# Reading the interface between a minibinder and 3-oxoacyl-(acyl carrier protein) synthase

The starting design is a 77-residue helical minibinder that lays its second and third helices against the target, 3-oxoacyl-(acyl carrier protein) synthase.

Target sequence: MKPCFPTVPLSSASASNSPVSRWLSEFKEQDIVFDERHAAALSRLLPLLVCGEQSSQWVFYNEHQRGVRKEIELSVAVFEGIVADEKYHEQALDFVQQQLAAPSDIAKLKRRSQRFYMAFGHQDTLAEHFAQIACLDALVCRIMVSIEKSHLGVDHPFTLLCRMIKQDEARHVTLSKQHAITLGFDKSKWHELRQFVSEKLFALLNSERQAFEQIGVDLDWIFATKSTAQCQE

Starting design: MIEELEKIIEEEAPVESGLYVTYLVLQVAHAYDVDIEIMKPVYDYVETPSDENDPEEVDKKLLELLRDVVKKLKAAQ

Structure prediction before any mutation:
């Protein structure tokens, strides 16, 4: 399948301690078995998730490049580590996706996801963009938690993958938030930004609400205001 | 930077979708801090809930907007 976004140019090969690398080692030569109903649902959701992992690689790569041009000190090792994590996520999700029959409208699903991520491709300042990334990744964590607790079962290989992705994303949230704060993001704007990101991501995912429901994932829980209340300040 | 944007449009548009080409252009424009007012028509079109029933029409419109961006950047030189 042609990727939603181009491959990120990486010079470093091994900056990641992601548990997803261990998941890949364990499952890469196994068939991953799904109930027929769950396979049909996931065939619609996986393109959205894979597109997100591809986009996040570019977001971190570009913001590092922009920081260098602005002479803002950003840790190369930290950003290369995040990108390496996201590459493992993409590889694992793509491996699962390849075992599912593509829906007939997969091109439409990809285009919808591409439009969403392109809309998030610009912010005036690095501080605002890192704050936006942190808000988005916090919602990704909630999505992973919901899939982890889904009808697939806690021991299912895909559920285990989502748990491991969640671990990485929680760390990425912390790092992105720290960068936003260090760069001077106005903490009074966190609530508004969380609401903006939440509304945009909800619009994307709600178009596939039936697929989420088929695996037992409650979109209303994912987008409950509780997650937007965590970052006071 | 203008030369890089022209190369992307010229080389990628024949073989990639308009959204893919748009993404590449937006990433370069973002990296060089291109004035958002120049990019706004592109972002507005991408963000509009559109009828994607005709991908060919979407591709044509995106390429038109991207070429307009390059034209505006050249005029600002």
């Amino acid at each position: 399948m042609k990727p939603c976004f181009p491959t990120v140019p990486l010079s470093s090969a091994s900056a990641s301690n992601s548990p997803v690398s261990r998941w890949l080692s364990e499952f890469k030569e196994q068939d991953i078995v799904f109930d027929e109903r769950h396979a049909a649902a996931l065939s619609r959701l996986l393109p959205l998730l894979v597109c997100g992992e591809q986009s996040s690689q570019w977001v971190f790569y570009n913001e590092h490049q922009r920081g260098v041009r602005k002479e803002i000190e950003l840790s190369v090792a930290v950003f290369e580590g995040i990108v390496a994590d996201e590459k493992y996520h993409e590889q694992a999700l793509d491996f699962v996706q390849q075992q599912l029959a593509a829906p007939s409208d997969i091109a439409k699903l990809k285009r919808r996801s591409q439009r969403f991520y392109m809309a998030f491709g610009h912010q005036d300042t690095l501080a605002e963009h890192f704050a936006q990334i942190a808000c988005l990744d916090a919602l990704v964590c909630r999505i992973m938690v919901s899939i982890e607790k889904s009808h697939l079962g806690v021991d299912h290989p895909f559920t285990l993958l989502c748990r491991m992705i969640k671990q990485d994303e929680a760390r990425h949230v912390t790092l992105s938030k720290q960068h936003a704060i260090t760069l001077g993001f106005d903490k009074s704007k966190w609530h508004e930004l969380r609401q903006f990101v939440s509304e945009k991501l909800f619009a994307l995912l709600n178009s596939e609400r039936q697929a989420f429901e088929q695996i037992g994932v409650d979109l209303d829980w994912i987008f409950a205001t509780k997650s937007t209340a965590q970052c006071q300040e | 930077m203008i030369e890089e944007l022209e190369k992307i449009i010229e080389e990628e548009a024949p073989v990639e979708s308009g959204l893919y080409v748009t993404y590449l252009v937006l990433q370069v424009a973002h990296a060089y801090d291109v004035d958002i007012e120049i990019m706004k028509p592109v972002y507005d079109y991408v963000e509009t809930p559109s009828d994607e029933n005709d991908p060919e029409e979407v591709d044509k419109k995106l390429l038109e907007l991207l070429r307009d961006v390059v034209k505006k950047l050249k005029a600002a030189q």

Binder helix 2 runs across the target's F5, P6, W58 and M118 toward R66 and R69, while helix 3 meets the target's R115, M118 and H122. All structures and binding effects described here are computed predictions rather than measurements.

Each candidate is built from and compared with the template, the best design so far. Replacements carry forward only when a candidate outranks it.

## H to N at position 30

Problem: Binder H30, in helix 2, hydrogen-bonds to target E63, H122 and the G121 backbone, and rests against R66 and H129. What does asparagine here do to affinity?

Solution: It leaves predicted affinity about unchanged. N30 only grazes target N62, E63, R66 and G121, so the histidine's hydrogen bonds apparently bring little net benefit.

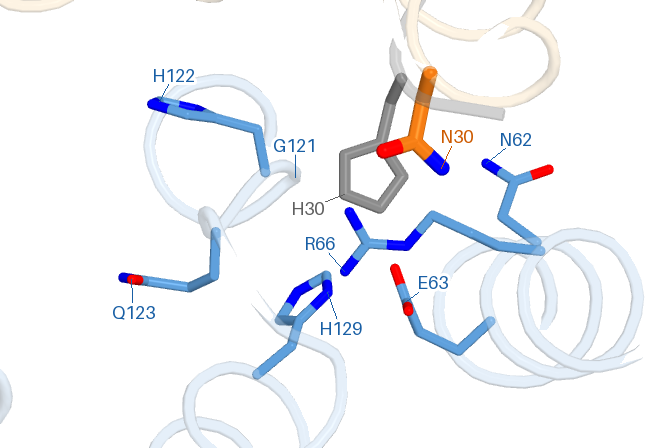
H to N at position 30, with the old side chain gray, the new one orange, and target residues including E63, R66 and H122 blue. In every panel, a dashed line is a polar contact in that particular model; the discussion ignores those that don't recur across predictions.

## Y to H at position 23

Problem: Binder Y23, in helix 2, sits against target F5, P6, W58 and M118. Which binds more tightly, the histidine candidate or the template?

Solution: Neither; they look equivalent in the prediction. H23 keeps the same neighbours, suggesting that a smaller ring can cover this nonpolar patch.

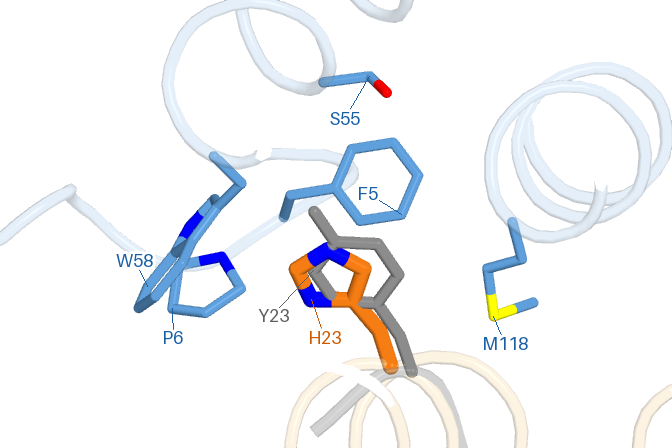
Y to H at position 23, among target F5, P6, W58 and M118.

## I to V at position 36

Problem: Binder I36, in helix 3, leans on target H122. Does the design bind better with valine?

Solution: No, predicted binding is about the same. The shorter V36 only brushes target H122 and D124, while binder L19 and Y43 gain contacts with target Q114 and G121, respectively. Close packing here seems dispensable.

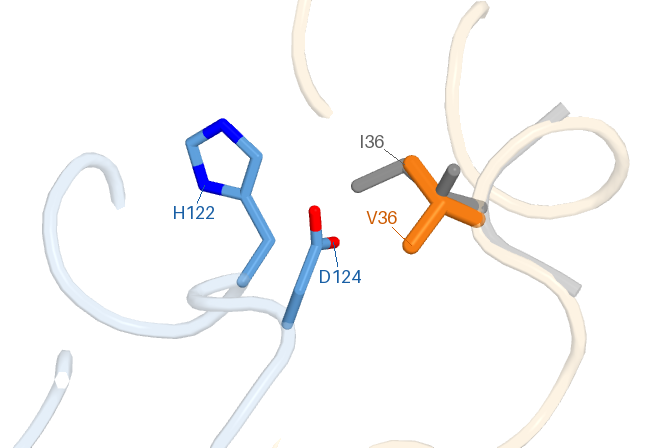
I to V at position 36, beside target H122 and D124.

## E to D at position 52

Problem: Binder E52, in a loop, makes glancing contact with target K108. How does the aspartate candidate rank against the template?

Solution: The two rank about level in predicted binding. D52 forms a salt bridge with target K108, but water may compete well enough to leave that pairing little value.

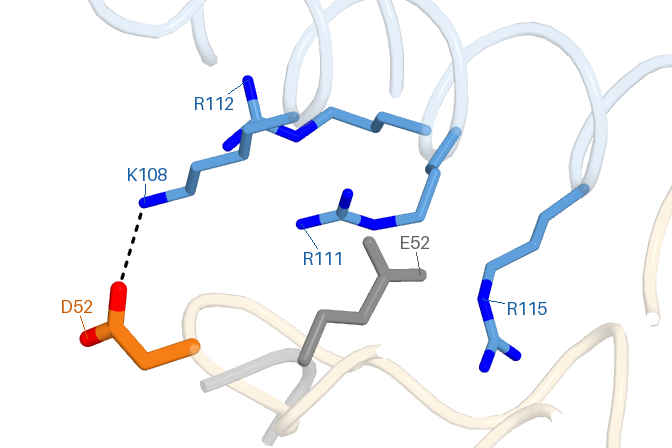
E to D at position 52, near target K108, R111, R112 and R115.

## I to L at position 36

Problem: Leucine moves the branch point of binder I36, which touches target H122. How does this candidate fare?

Solution: It is predicted to fare about equally. L36 reaches target D124 as well as H122, and binder L19 picks up target Q114. As with valine, the exact aliphatic shape appears unimportant.

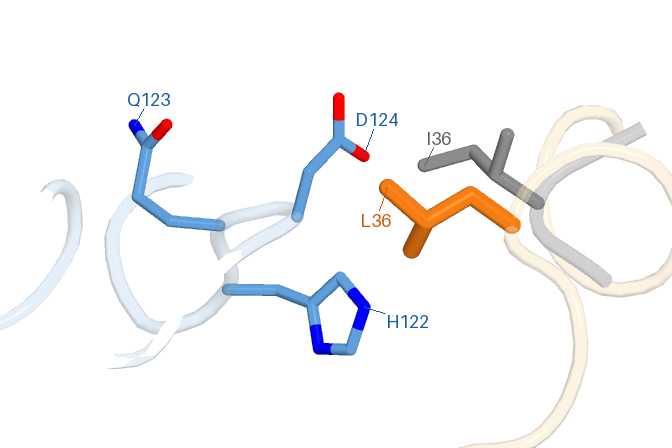
I to L at position 36, beside target H122, Q123 and D124.

## A to G at position 31

Problem: Binder A31, in helix 2, hydrogen-bonds through its backbone to target R69. Is glycine an improvement or a regression?

Solution: A predicted improvement, and G31 enters the template. The backbone bond persists, while binder L19 gains contact with target Q114 and binder D59 forms a salt bridge with target R111. The binder may settle a little differently, but the local contacts do not explain the gain.

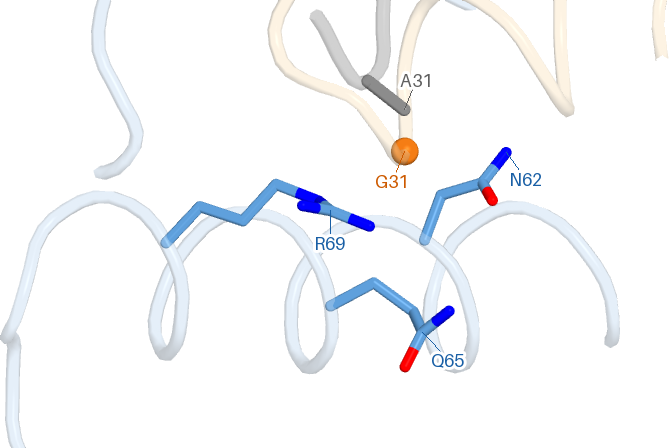
A to G at position 31, near target N62, Q65 and R69.

## Q to H at position 27

Problem: Binder Q27, in helix 2, lies against target W58 and hydrogen-bonds to N62 through both side chain and backbone. What does histidine do to affinity?

Solution: Computed affinity stays about where it was. H27 keeps the W58 contact and backbone bond, and its ring rests against target N62, perhaps making up for the lost side-chain bond.

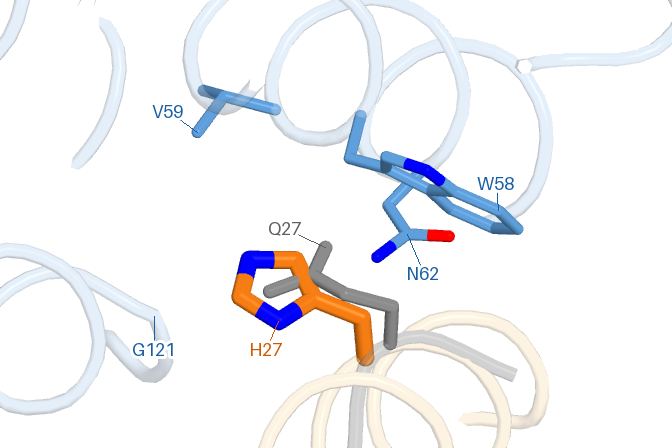
Q to H at position 27, with target W58, V59, N62 and G121.

## L to E at position 26

Problem: Binder L26, in helix 2, presses against target M118. Which binds more tightly, the glutamate candidate or the template?

Solution: The template, by a large predicted margin. The candidate cannot be placed reliably on the target, so its contacts are unknown. A likely cause is the cost of stripping water from a charged group beside nonpolar methionine.

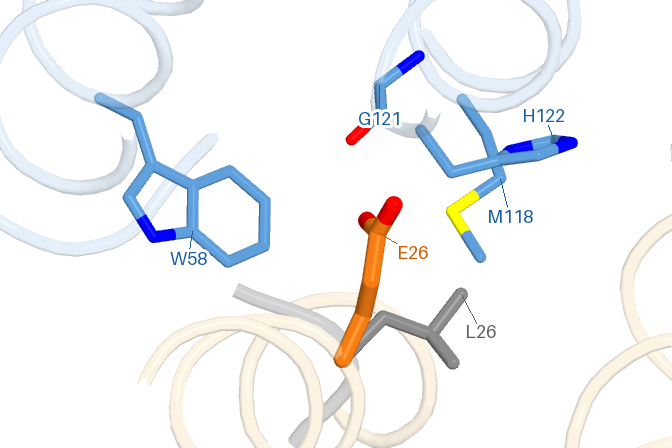
L to E at position 26, with target W58, M118, G121 and H122.

## G to S at position 31

Problem: Binder G31 holds target R69 by a backbone hydrogen bond. Does the design bind better with serine?

Solution: No, about the same in the model. S31 keeps that bond; binder Q27 gains packing with target N62, and binder D59 loses its bridge to target R111. Since serine is larger than alanine, small size alone is unlikely to explain glycine's earlier advantage.

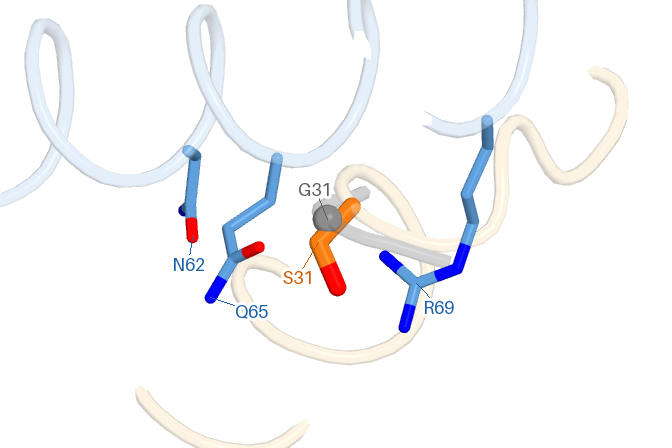
G to S at position 31, near target N62, Q65 and R69.

## E to L at position 16

Problem: Binder E16, in a loop, forms a salt bridge with target K2. Which ranks higher, the leucine candidate or the template?

Solution: The template is predicted to bind far more strongly. No trustworthy bound arrangement emerges for the candidate. Leucine cannot pair with lysine's charge, so the replacement may remove an anchor, though it could also disturb the binder's loop.

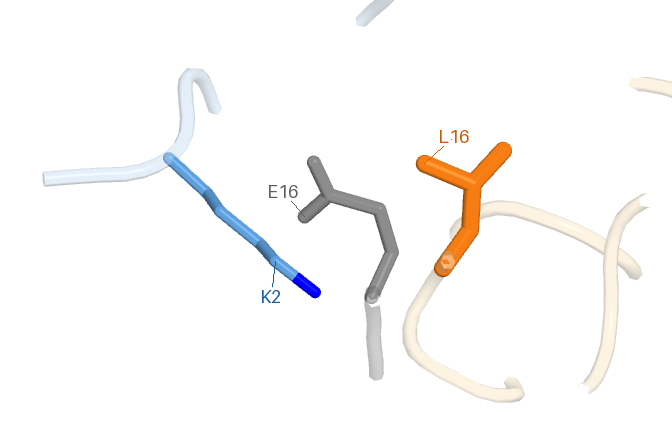
E to L at position 16, beside target K2.

## P to L at position 49

Problem: Binder P49, in the loop after helix 3, has no lasting contact with the target. How does the leucine candidate fare?

Solution: It fares far better in the prediction and becomes the template. L49 lies against target R115. Binder Y20, D33 and D51 gain contacts with target C4, R69 and K108, respectively, while binder H30 loses hydrogen bonds to target E63 and R66. Leucine may cover the arginine's nonpolar stem, and removing proline may free the loop to settle.

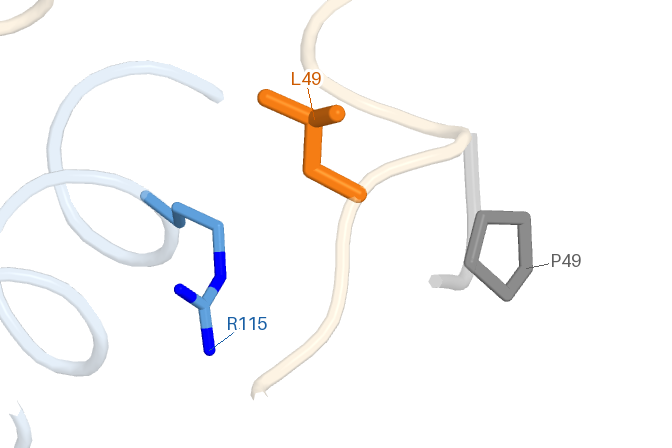
P to L at position 49 beside target R115, with the old binder laid onto the new pose.

## Y to F at position 23

Problem: Binder Y23 now touches target F5, S55, W58 and M118, hydrogen-bonding to the side chain and backbone of S55. Is phenylalanine an improvement or a regression?

Solution: Neither; it is expected to perform on par. F23 loses the hydrogen bonds and nestles among target F5, P6, W58, Q114 and M118. The ring seems to matter more than the hydroxyl.

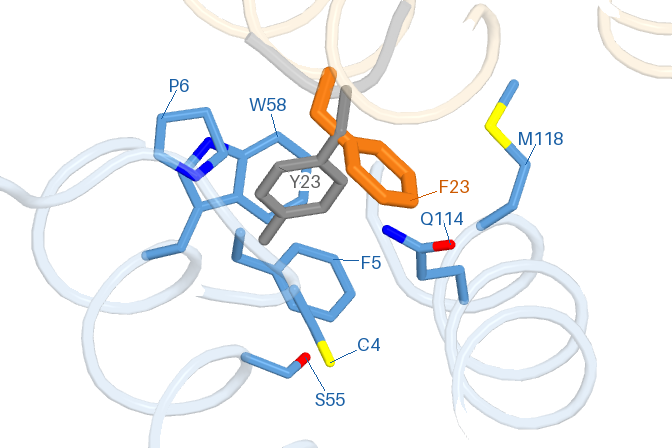
Y to F at position 23, among target F5, P6, S55, W58 and M118.

## L to P at position 24

Problem: Binder L24, in helix 2, contacts target P6 and W58. What does proline do to affinity?

Solution: It leaves modelled affinity about unchanged. P24 keeps both partners and adds target F5. Binder I8, E12 and Y20 gain contacts with target W58, P6 and P3, respectively, while binder Y23 loses its S55 bonds and W58 contact. Proline often strains helices, but gains and losses may balance here.

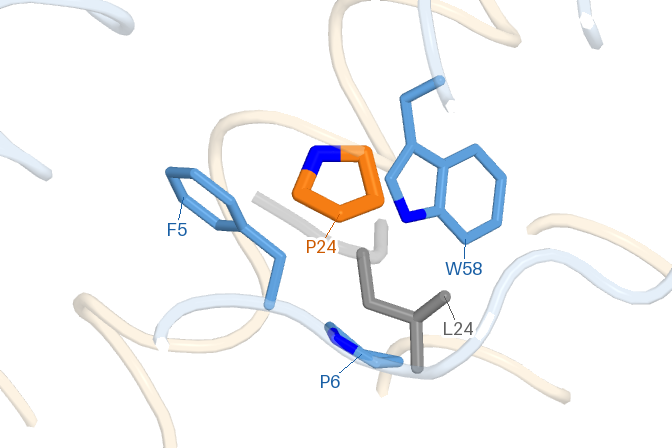
L to P at position 24, against target F5, P6 and W58.

## Y to F at position 23, E to S at 37, S to D at 50 and P to Y at 55

Problem: Binder Y23 occupies its nonpolar patch and bonds to target S55. Binder E37, in helix 3, has no regular target partner; loop residue S50 skims target R115; and binder P55, in helix 4, touches target R111. With all four replaced, does the candidate or the template bind more tightly?

Solution: The candidate, by prediction, and all four replacements carry forward. Y55 keeps target R111 and adds a hydrogen bond to R115. F23 retains its packing without the S55 bonds, S37 stays clear, and D50 still skims R115. Elsewhere, binder H30 gains a backbone bond to target R66, binder Y43 reaches target M118, and binder Q27 loses a bond to target N62. Y55 is a plausible contributor, but no single replacement can take the credit.

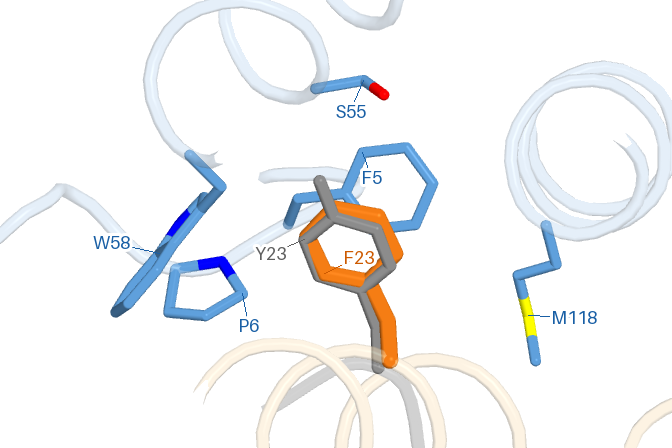
Y to F at position 23, with target F5, P6, S55, W58 and M118.

## F to Y at position 23

Problem: Binder F23 rests among target F5, S55, W58 and M118. Does the design bind better with tyrosine restored?

Solution: No, predicted binding is about the same, so F23 stays. The hydrogen bonds to target S55 return, again without evident benefit. The preceding gain therefore probably comes from among the other three replacements.

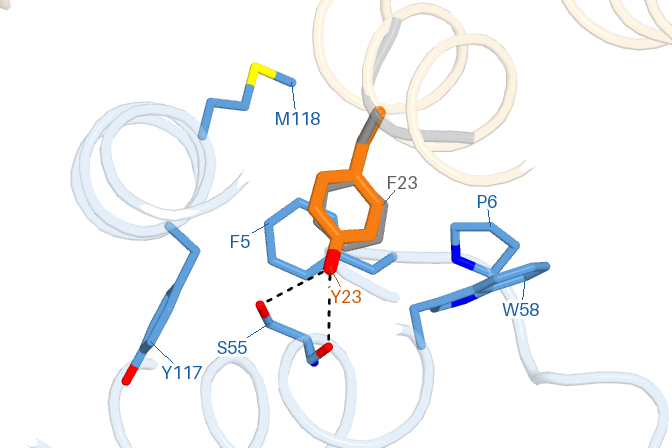
F to Y at position 23, among target F5, S55, W58 and M118.

## D to E at position 33

Problem: Binder D33, in the loop after helix 2, forms a salt bridge with target R66. How does the glutamate candidate rank against the template?

Solution: Their computed binding looks equivalent. The longer E33 pairs with target R69 instead, and binder H30 loses its backbone bond to target R66. Either arginine seems an adequate partner.

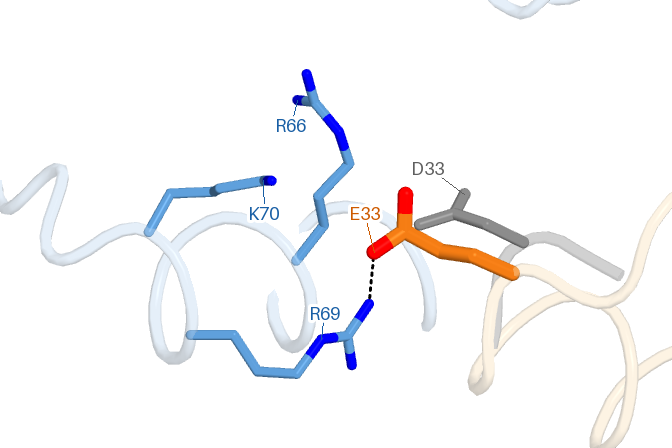
D to E at position 33, near target R66, R69 and K70.

## Q to H at position 27, Y to K at 43, V to Q at 46 and L to D at 49

Problem: Binder Q27 meets target W58 and N62. In helix 3, Y43 covers target M118, G121 and H122, and V46 touches target R115 and M118. Binder L49 now only grazes R115. How does a candidate replacing all four fare?

Solution: It is predicted to fare far worse. H27 keeps its partners and adds target G121, K43 scarcely reaches target H122, and Q46 retains only target M118. D49 forms salt bridges with target R111 and R115, while binder Y55 loses its R115 bond. Reduced nonpolar cover around M118 may outweigh the new charge pairs, though the individual effects cannot be separated.

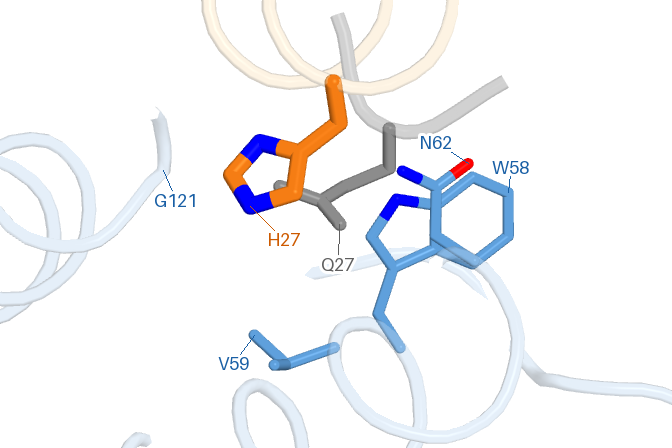
Q to H at position 27, beside target W58, V59, N62 and G121.

## L to Y at position 49

Problem: Binder L49 makes only light contact with target R115. Is tyrosine an improvement or a regression?

Solution: A predicted regression, so L49 stays. Y49 lies against target R115, and both it and binder V46 make backbone bonds to that arginine. Binder Q27 and D59 gain polar links to target N62 and R111, respectively, but binder D51 loses its packing against target K108 and R112. The bulky ring may displace the loop, at a cost the added contacts do not repay.

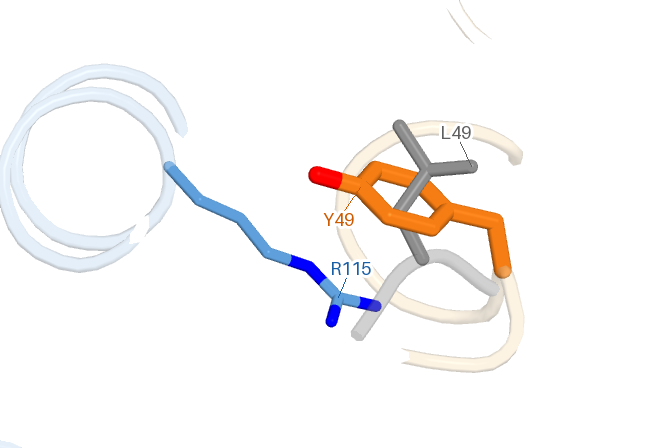
L to Y at position 49, beside target R115.

## What the target wants from a binder

The best design overall carries F23, G31, S37, L49, D50 and Y55. It is predicted to bind far better than the start, with a confidently modelled interface.

Final design: MIEELEKIIEEEAPVESGLYVTFLVLQVAHGYDVDISIMKPVYDYVETLDDENDYEEVDKKLLELLRDVVKKLKAAQ

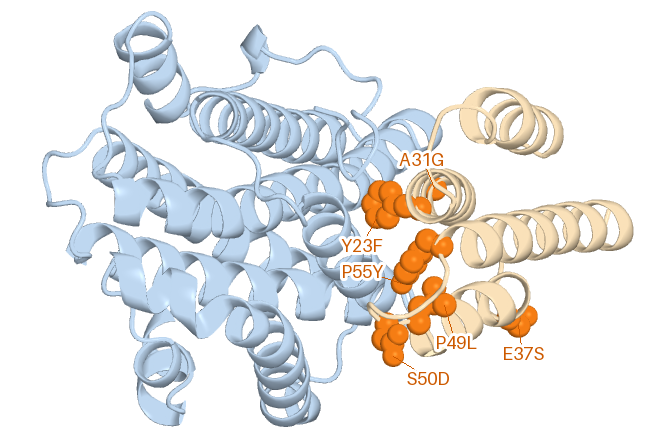
The whole final complex, with the target pale blue, the binder pale orange, and side chains that differ from the start as orange spheres.

The predictions favor a nonpolar face over target F5, P6, W58 and M118, supplied largely by binder L19, Y20, F23, L24, V28, Y43 and V46. Position 23 accepts each ring tried, and position 36 each aliphatic side chain. Position 31 does better with glycine than alanine, with serine about level with glycine.

Around that face, they favor acids near the target's basic residues: D or E at binder position 33 for target R66 or R69, and binder D51 for target R112 and R115. Leucine is preferred at position 49 over proline or tyrosine. Binder Y55 meets target R111 and R115, though it is supported only in combination with S37 and D50.

They argue against an acid in place of binder L26, leucine in place of E16, and the combined polar replacements that include positions 43, 46 and 49. An extra hydrogen bond or salt bridge is, on its own, a poor guide to predicted affinity for this target.